Scientist: The target is a bacterial RNA polymerase sigma factor: MKKDPDAKLVKKAKMGDSKAFGRLVRRYQKKALYLAYDMVGNYTDAQDIAQNAFFQAFKNIRSFQEKSTFSTWLYRIIANAAIDFQRSKKRRQASSLNQPAYDEDQQIEVMDTLPETGYSVAEKIERADLSRLIRELAEQLPPQQRAAFVLKYFHEKTTAEIAEILSCDSVTVRGHILRATLKLRKKLKDER

The starting minibinder is: MYEEKFKKFAKNGPDKPRAFFQILLKEPGISTEDALKLAEDNGVDPDEFLDYAIKELLEARKK

Computed backbone of the complex, before any changes:
Amino acid sequence: MKKDPDAKLVKKAKMGDSKAFGRLVRRYQKKALYLAYDMVGNYTDAQDIAQNAFFQAFKNIRSFQEKSTFSTWLYRIIANAAIDFQRSKKRRQASSLNQPAYDEDQQIEVMDTLPETGYSVAEKIERADLSRLIRELAEQLPPQQRAAFVLKYFHEKTTAEIAEILSCDSVTVRGHILRATLKLRKKLKDER
Amino acid sequence: MYEEKFKKFAKNGPDKPRAFFQILLKEPGISTEDALKLAEDNGVDPDEFLDYAIKELLEARKK
């Protein structure tokens, strides 16, 4: 059994304690929003995905077998919803060419998602700029390659954790990450 | 085919993850799965190779 730091709250939530589930929501709502945003590139869509993911988690927590941690299980719900959203959006092609993705307040919120590290102010700014560019270029990746790369780079998951989140084997995850990395590298060199 | 090109690069340099990444950049026909398998067969940890590839991506803008 994997050690789950949320195990006590999960146990209470499975027994119907809505306050315990509310604590899980508060613990993960920013991370869920950031994961969804990193995958779909649009704040409004990311909010919808994250909210629906918590609704699905609430509905299904009694069925959660705890073979993974709660966070991994939640990330799986979010990632699958984001992948499905991207595939549906790509298929429809309802082009809103002139819709701006975010206002400046949303960009400030994205900056707040960067890890709390020992980096200097200058290093934090440089990493934020590169991360924004990578996030924009990643929108051109196939959904599963984007998900694997986002989880690896932005959310610091191991390939084993990503395999659990995406419900595929580690060989497949490594392939997705490498393909994404090579495509992004080419796009970054073209921007120069 | 790719194994012989890797052995040539590996013999000339001690940094195996770098050698495999250079092969990927120069060989348009090799699949990522084949490259990862070849690295593993030659004693390169596939996760270390991925970390190197991501490091190169992050450094591409700085230079």

All structures and binding effects here are computed estimates that experiments would need to confirm.

Is predicted binding preserved, improved or reduced following L25I and T32V?

Colleague: Improved, so this variant becomes the reference. In the binder's second helix, I25 touches target R185 just as leucine does. In the third, V32 gives up threonine's hydrogen bond to target R179 but keeps its packing on L178 and R179 and adds G175. A nonpolar side chain may suit that patch, though the credit can't be split between the replacements.

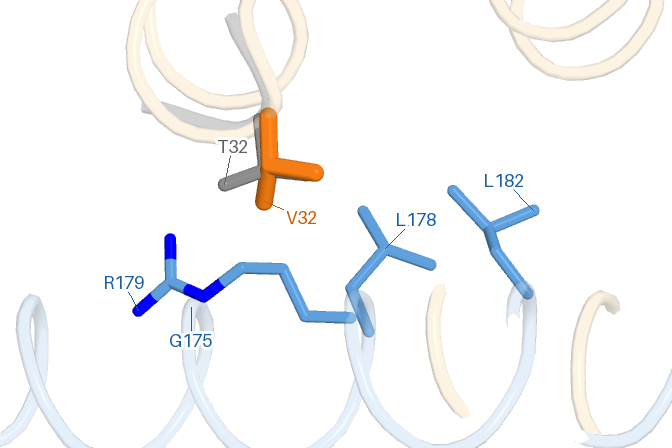
T32V beside target G175, L178, R179 and L182, with the old side chain gray, the new one orange and target residues blue. These views use one predicted model apiece and draw its polar contacts as dashes; the text goes by what most predictions agree on, which may be fewer bonds.

Scientist: What's the predicted effect of A60V?

Colleague: Positive, and it is carried forward. Alanine, at the end of the binder's fourth helix, has no lasting contact. Valine reaches target R185, L188 and K189, and its backbone hydrogen-bonds to R192. The extra methyl groups probably help by covering the leucine and the nonpolar stems of the charged residues.

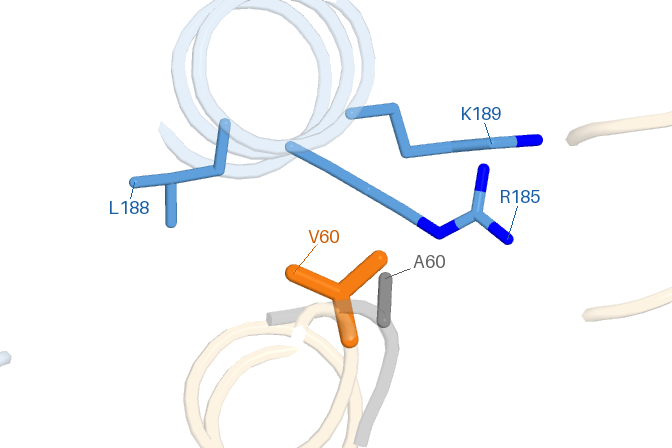
A60V with target R185, L188 and K189.

Scientist: Are L50Q and V60D together likely to strengthen binding?

Colleague: No, they probably weaken it greatly. In the reference, L50 in the binder's fourth helix lies against target R174, I177 and L178, while V60 holds the helix's end. Making both polar plausibly undermines that packing, but the variant has no reliable modelled placement, so its contacts can't be read.

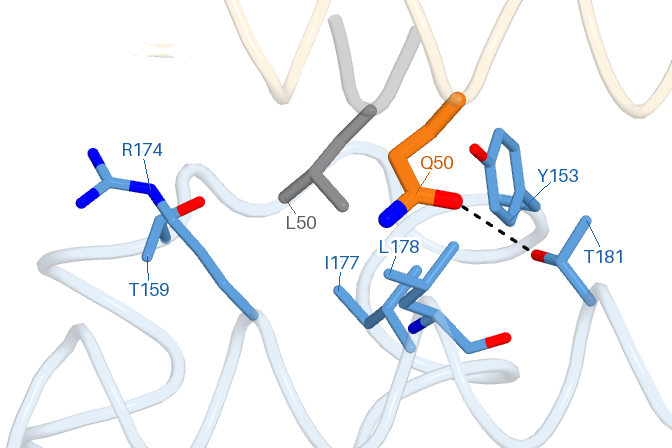
L50Q with target Y153, T159, R174, I177, L178 and T181.

Scientist: Does the variant with I54Y and L57I retain less predicted affinity than the reference?

Colleague: No, about the same, so the reference stands. Both sit in the binder's fourth helix. Y54 trades target K152 for F149 while staying on Y153. I57 keeps target T181, R185 and L188 but loses leucine's reach to I134, F149 and L184. A gain and a loss could be cancelling.

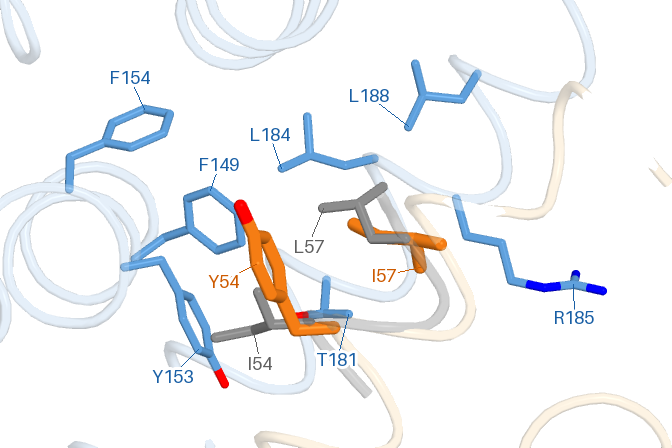
I54Y and L57I with target F149, Y153, F154, T181, L184, R185 and L188.

Scientist: How does E33K change predicted binding?

Colleague: It is sharply reduced. E33, in the binder's third helix, forms a salt bridge with target R179, whereas lysine finds no stable partner. The cost could come from the lost bridge or from putting a positive charge near an arginine.

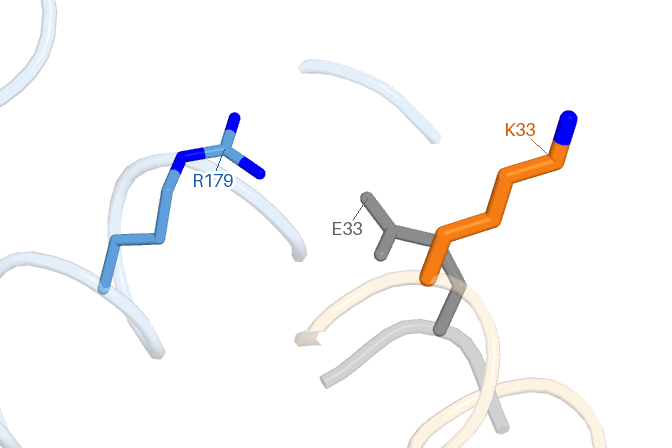
E33K with target R179.

Scientist: What's the computed effect of L36F?

Colleague: Negative. Both side chains, in the binder's third helix, rest on target R174 and L178, so the contacts don't explain the drop. A broad, rigid ring may simply fit less well.

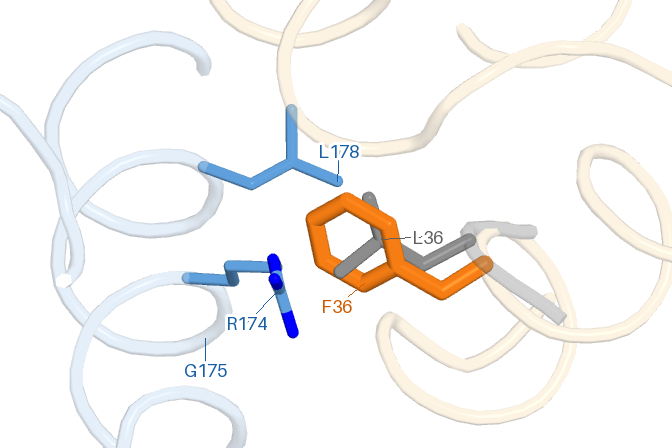
L36F with target R174, G175 and L178.

Scientist: Is I54Y alone likely to strengthen binding?

Colleague: Yes, likely, and it joins the reference. Tyrosine again exchanges target K152 for F149 and keeps Y153, placing a ring against two aromatic neighbours. Binder D51 and the backbone of L50 also gain hydrogen bonds to target Y153, although binder L58 loses touch with it. This suggests that L57I offsets the benefit when the two are paired.

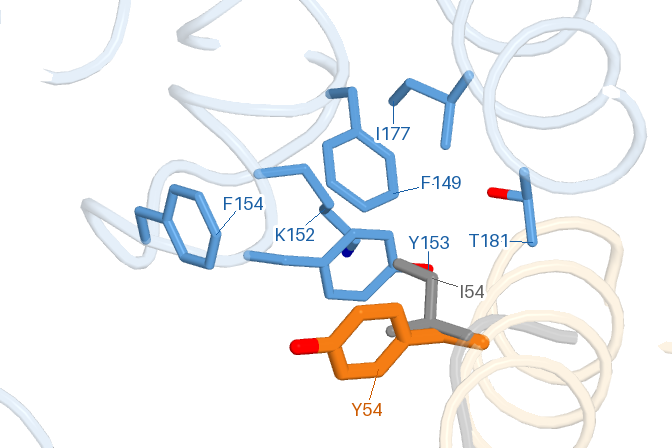
I54Y with target F149, K152, Y153, F154, I177 and T181.

Scientist: Does the L50S variant retain less predicted affinity than the reference?

Colleague: Yes, it retains less. Serine keeps the backbone hydrogen bond to target Y153 but loses all of leucine's packing on R174, I177 and L178. Binder D51 also loses its salt bridge with target K152. This site seems to need a sizeable hydrophobic side chain.

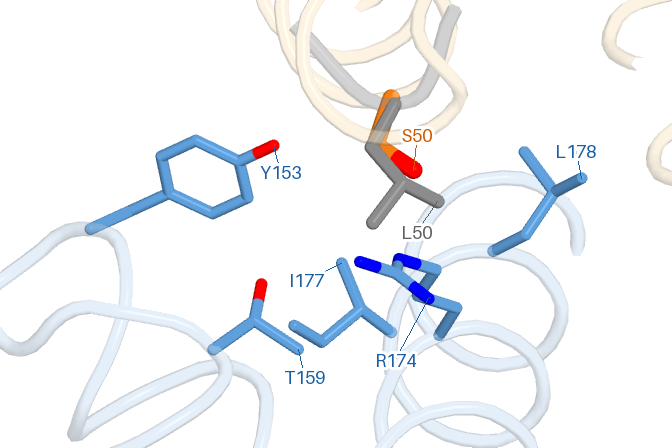
L50S with target Y153, T159, R174, I177 and L178.

Scientist: Is predicted binding preserved, improved or reduced following D47H?

Colleague: Greatly reduced. D47, early in the binder's fourth helix, hydrogen-bonds to target T159 and forms a salt bridge with R174. Histidine is bulkier and lacks the negative charge, so it presumably can't fill both roles, but the modelled complex is too uncertain to show its contacts.

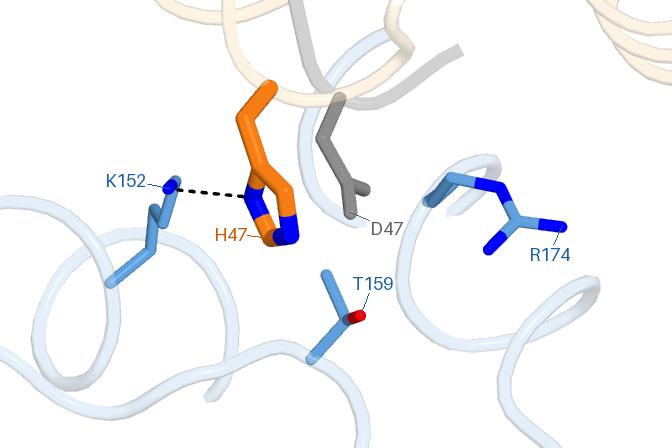
D47H with target K152, T159 and R174.

Scientist: What's the predicted effect of E33S with Y54K?

Colleague: Strongly negative. S33 only grazes target R179, with no salt bridge, and K54 keeps target Y153 but loses F149. Binder D51 loses its bonds to target K152 and Y153, and binder R61 ends up near the like-charged target R132. Giving up the aromatic ring may matter, but neither replacement is isolated.

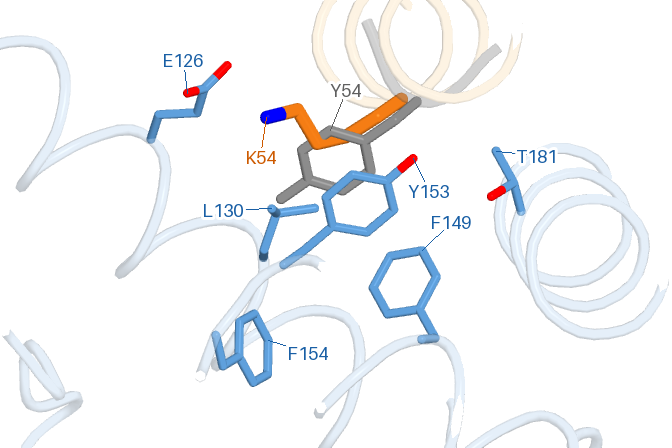
Y54K with target E126, L130, F149, Y153, F154 and T181.

Scientist: Are F49G and E56I likely to strengthen binding?

Colleague: No, they probably weaken it. In the binder's fourth helix, G49 loses phenylalanine's contact with target L178, though binder F20 now touches that leucine. Position 56 only brushes target R185 either way. Lost packing and glycine's tendency to loosen helices are plausible causes, but E56I could contribute.

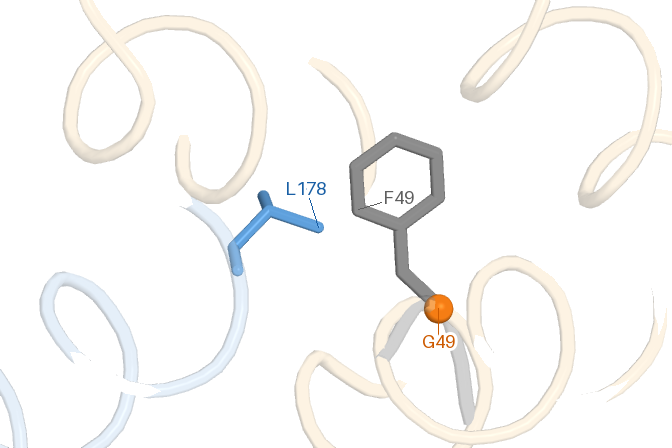
F49G with target L178.

Scientist: Does the L36M variant retain less predicted affinity?

Colleague: No, about the same, and leucine stays. Methionine covers the same target R174 and L178. Its flexible, unbranched chain may adapt to this space more easily than phenylalanine's ring.

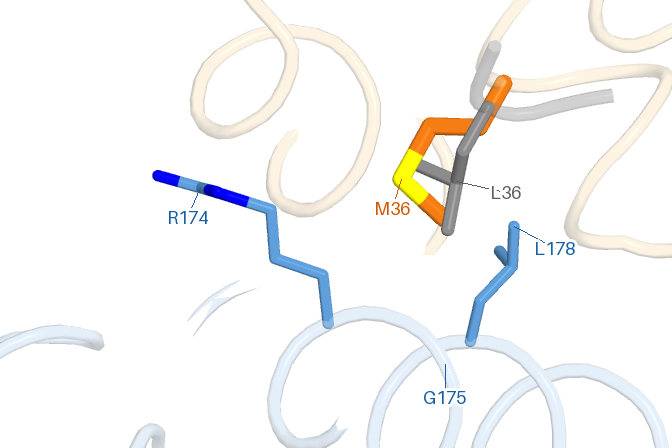
L36M with target R174, G175 and L178.

Scientist: How does V60D alone change predicted binding?

Colleague: It is reduced. Aspartate gains a salt bridge with target R185 but loses valine's contacts with L188, K189 and R192, and binder L57 comes off target L188 too. The charge pair apparently doesn't repay the lost packing. The drop is smaller than with L50Q included, although that comparison uses an earlier reference.

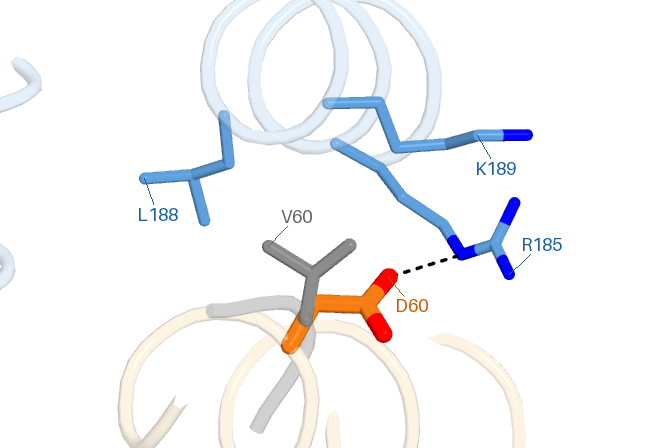
V60D with target R185, L188 and K189.

Scientist: What's the computed effect of V32L?

Colleague: Negative. Leucine keeps target L178 and R179 and reaches L182, but leaves G175. A compact side chain may nestle better against the target helix where glycine leaves its backbone exposed.

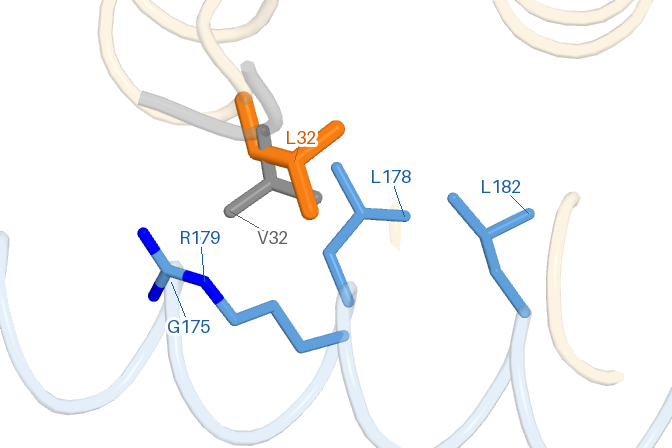
V32L with target G175, L178, R179 and L182.

Scientist: Is E33Q likely to strengthen binding?

Colleague: No, it is probably neutral, so E33 stays. Glutamine loses the salt bridge and only skims target V171, G175 and R179. The bridge therefore looks dispensable, and the E33K penalty more likely reflects the positive charge. It also casts more suspicion on Y54K in the pair with E33S, though serine isn't glutamine.

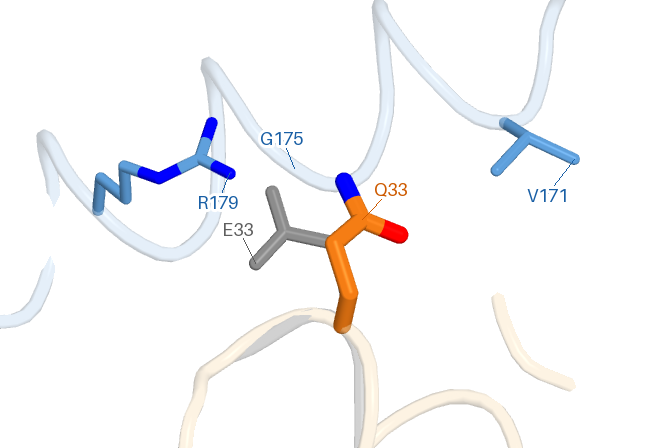
E33Q with target V171, G175 and R179.

Scientist: Does the variant with F21W and L57Q retain less predicted affinity?

Colleague: Yes, far less. W21, in the binder's second helix, keeps phenylalanine's contacts with target L182 and R185. Q57 keeps only target R185, losing I134, F149, T181, L184 and L188, and binder V60 loses its packing too. A polar amide in that largely hydrophobic pocket is the likelier cause, though tryptophan isn't tested alone.

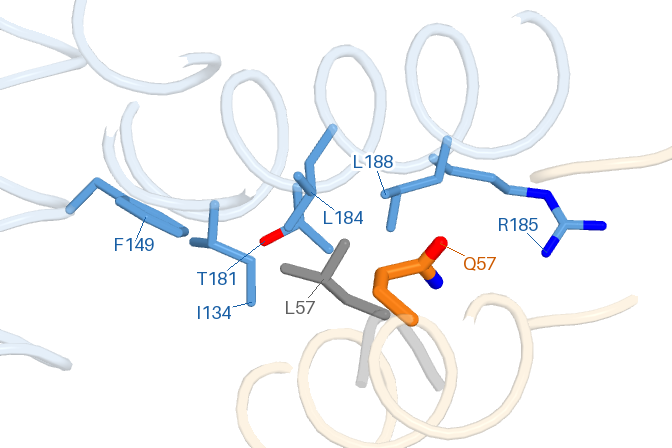
L57Q with target I134, F149, T181, L184, R185 and L188.

Scientist: Is predicted binding preserved, improved or reduced following F21Q?

Colleague: Reduced. Phenylalanine lies across target L182 and R185, whereas glutamine leaves L182 and hardly reaches R185. The ring probably supplies a nonpolar face that an amide can't.

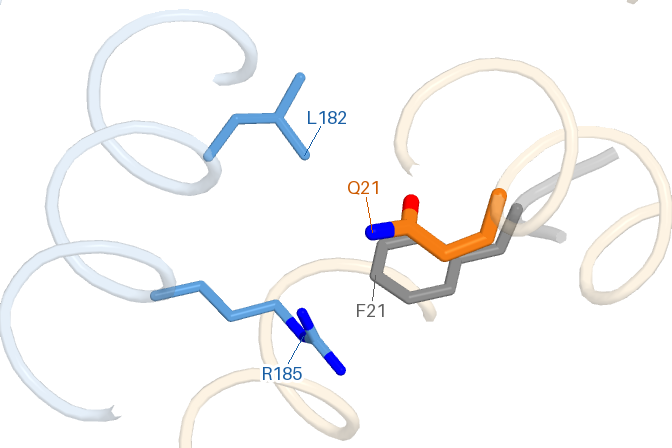
F21Q with target L182 and R185.

Scientist: What's the predicted effect of F21P?

Colleague: Negative. Proline holds neither of those target residues and may also distort the binder's second helix. As with glutamine, losing the ring's packing could account for the drop.

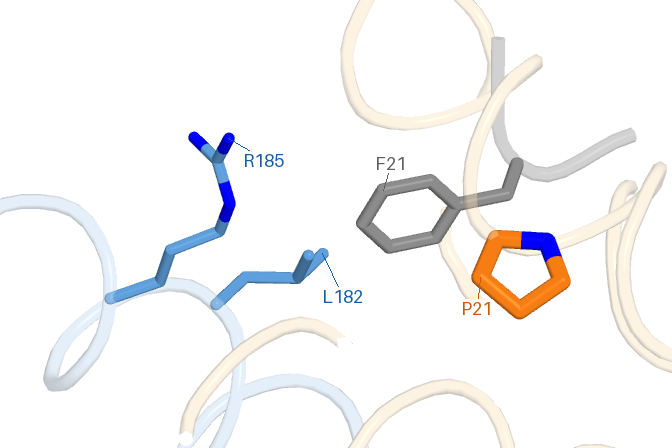
F21P with target L182 and R185.

Scientist: Which design comes out best overall?

Colleague: The one carrying L25I, T32V, I54Y and A60V. It is predicted to bind far better than the starting design, with a confidently modelled interface. Its sequence is: MYEEKFKKFAKNGPDKPRAFFQILIKEPGISVEDALKLAEDNGVDPDEFLDYAYKELLEVRKK

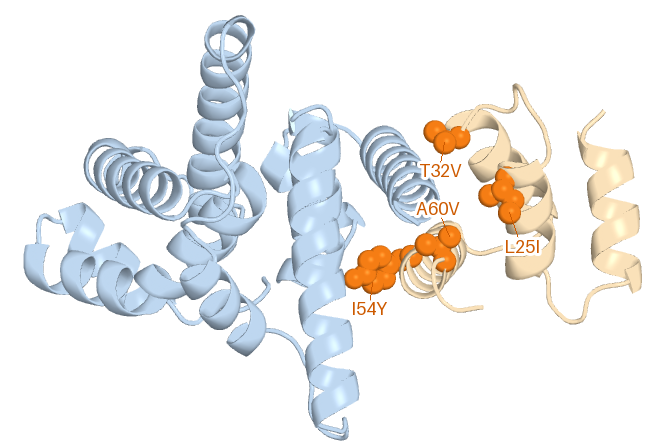
The final complex, with the target pale blue, the binder pale orange and the side chains that differ from the start as orange spheres.

Scientist: What does this target want from a binder?

Colleague: The predictions favor a mostly hydrophobic face, led by the binder's fourth helix. There, L50 covers target I177 and L178, Y54 meets target F149 and Y153, L57 fills the pocket around target I134, F149 and L184, and V60 rests on target L188. From the other helices, they favor an aromatic ring at binder position 21 against target L182, a compact valine at 32 beside target G175, and leucine or methionine at 36. Binder L24 and F49 add packing on target L178.

Among the binder's polar positions, they favor aspartate at 47, facing target T159 and R174, and accept glutamate or glutamine at 33. D51 bonds to target K152 and Y153, though no variant replaces it.

They disfavor lysine at binder position 33, histidine at 47, leucine at 32, phenylalanine at 36, and losing the ring at 21. They also argue against trading hydrophobic packing for polar side chains at 50, 60 and probably 54 and 57, even when, as at 60, the trade brings a new salt bridge.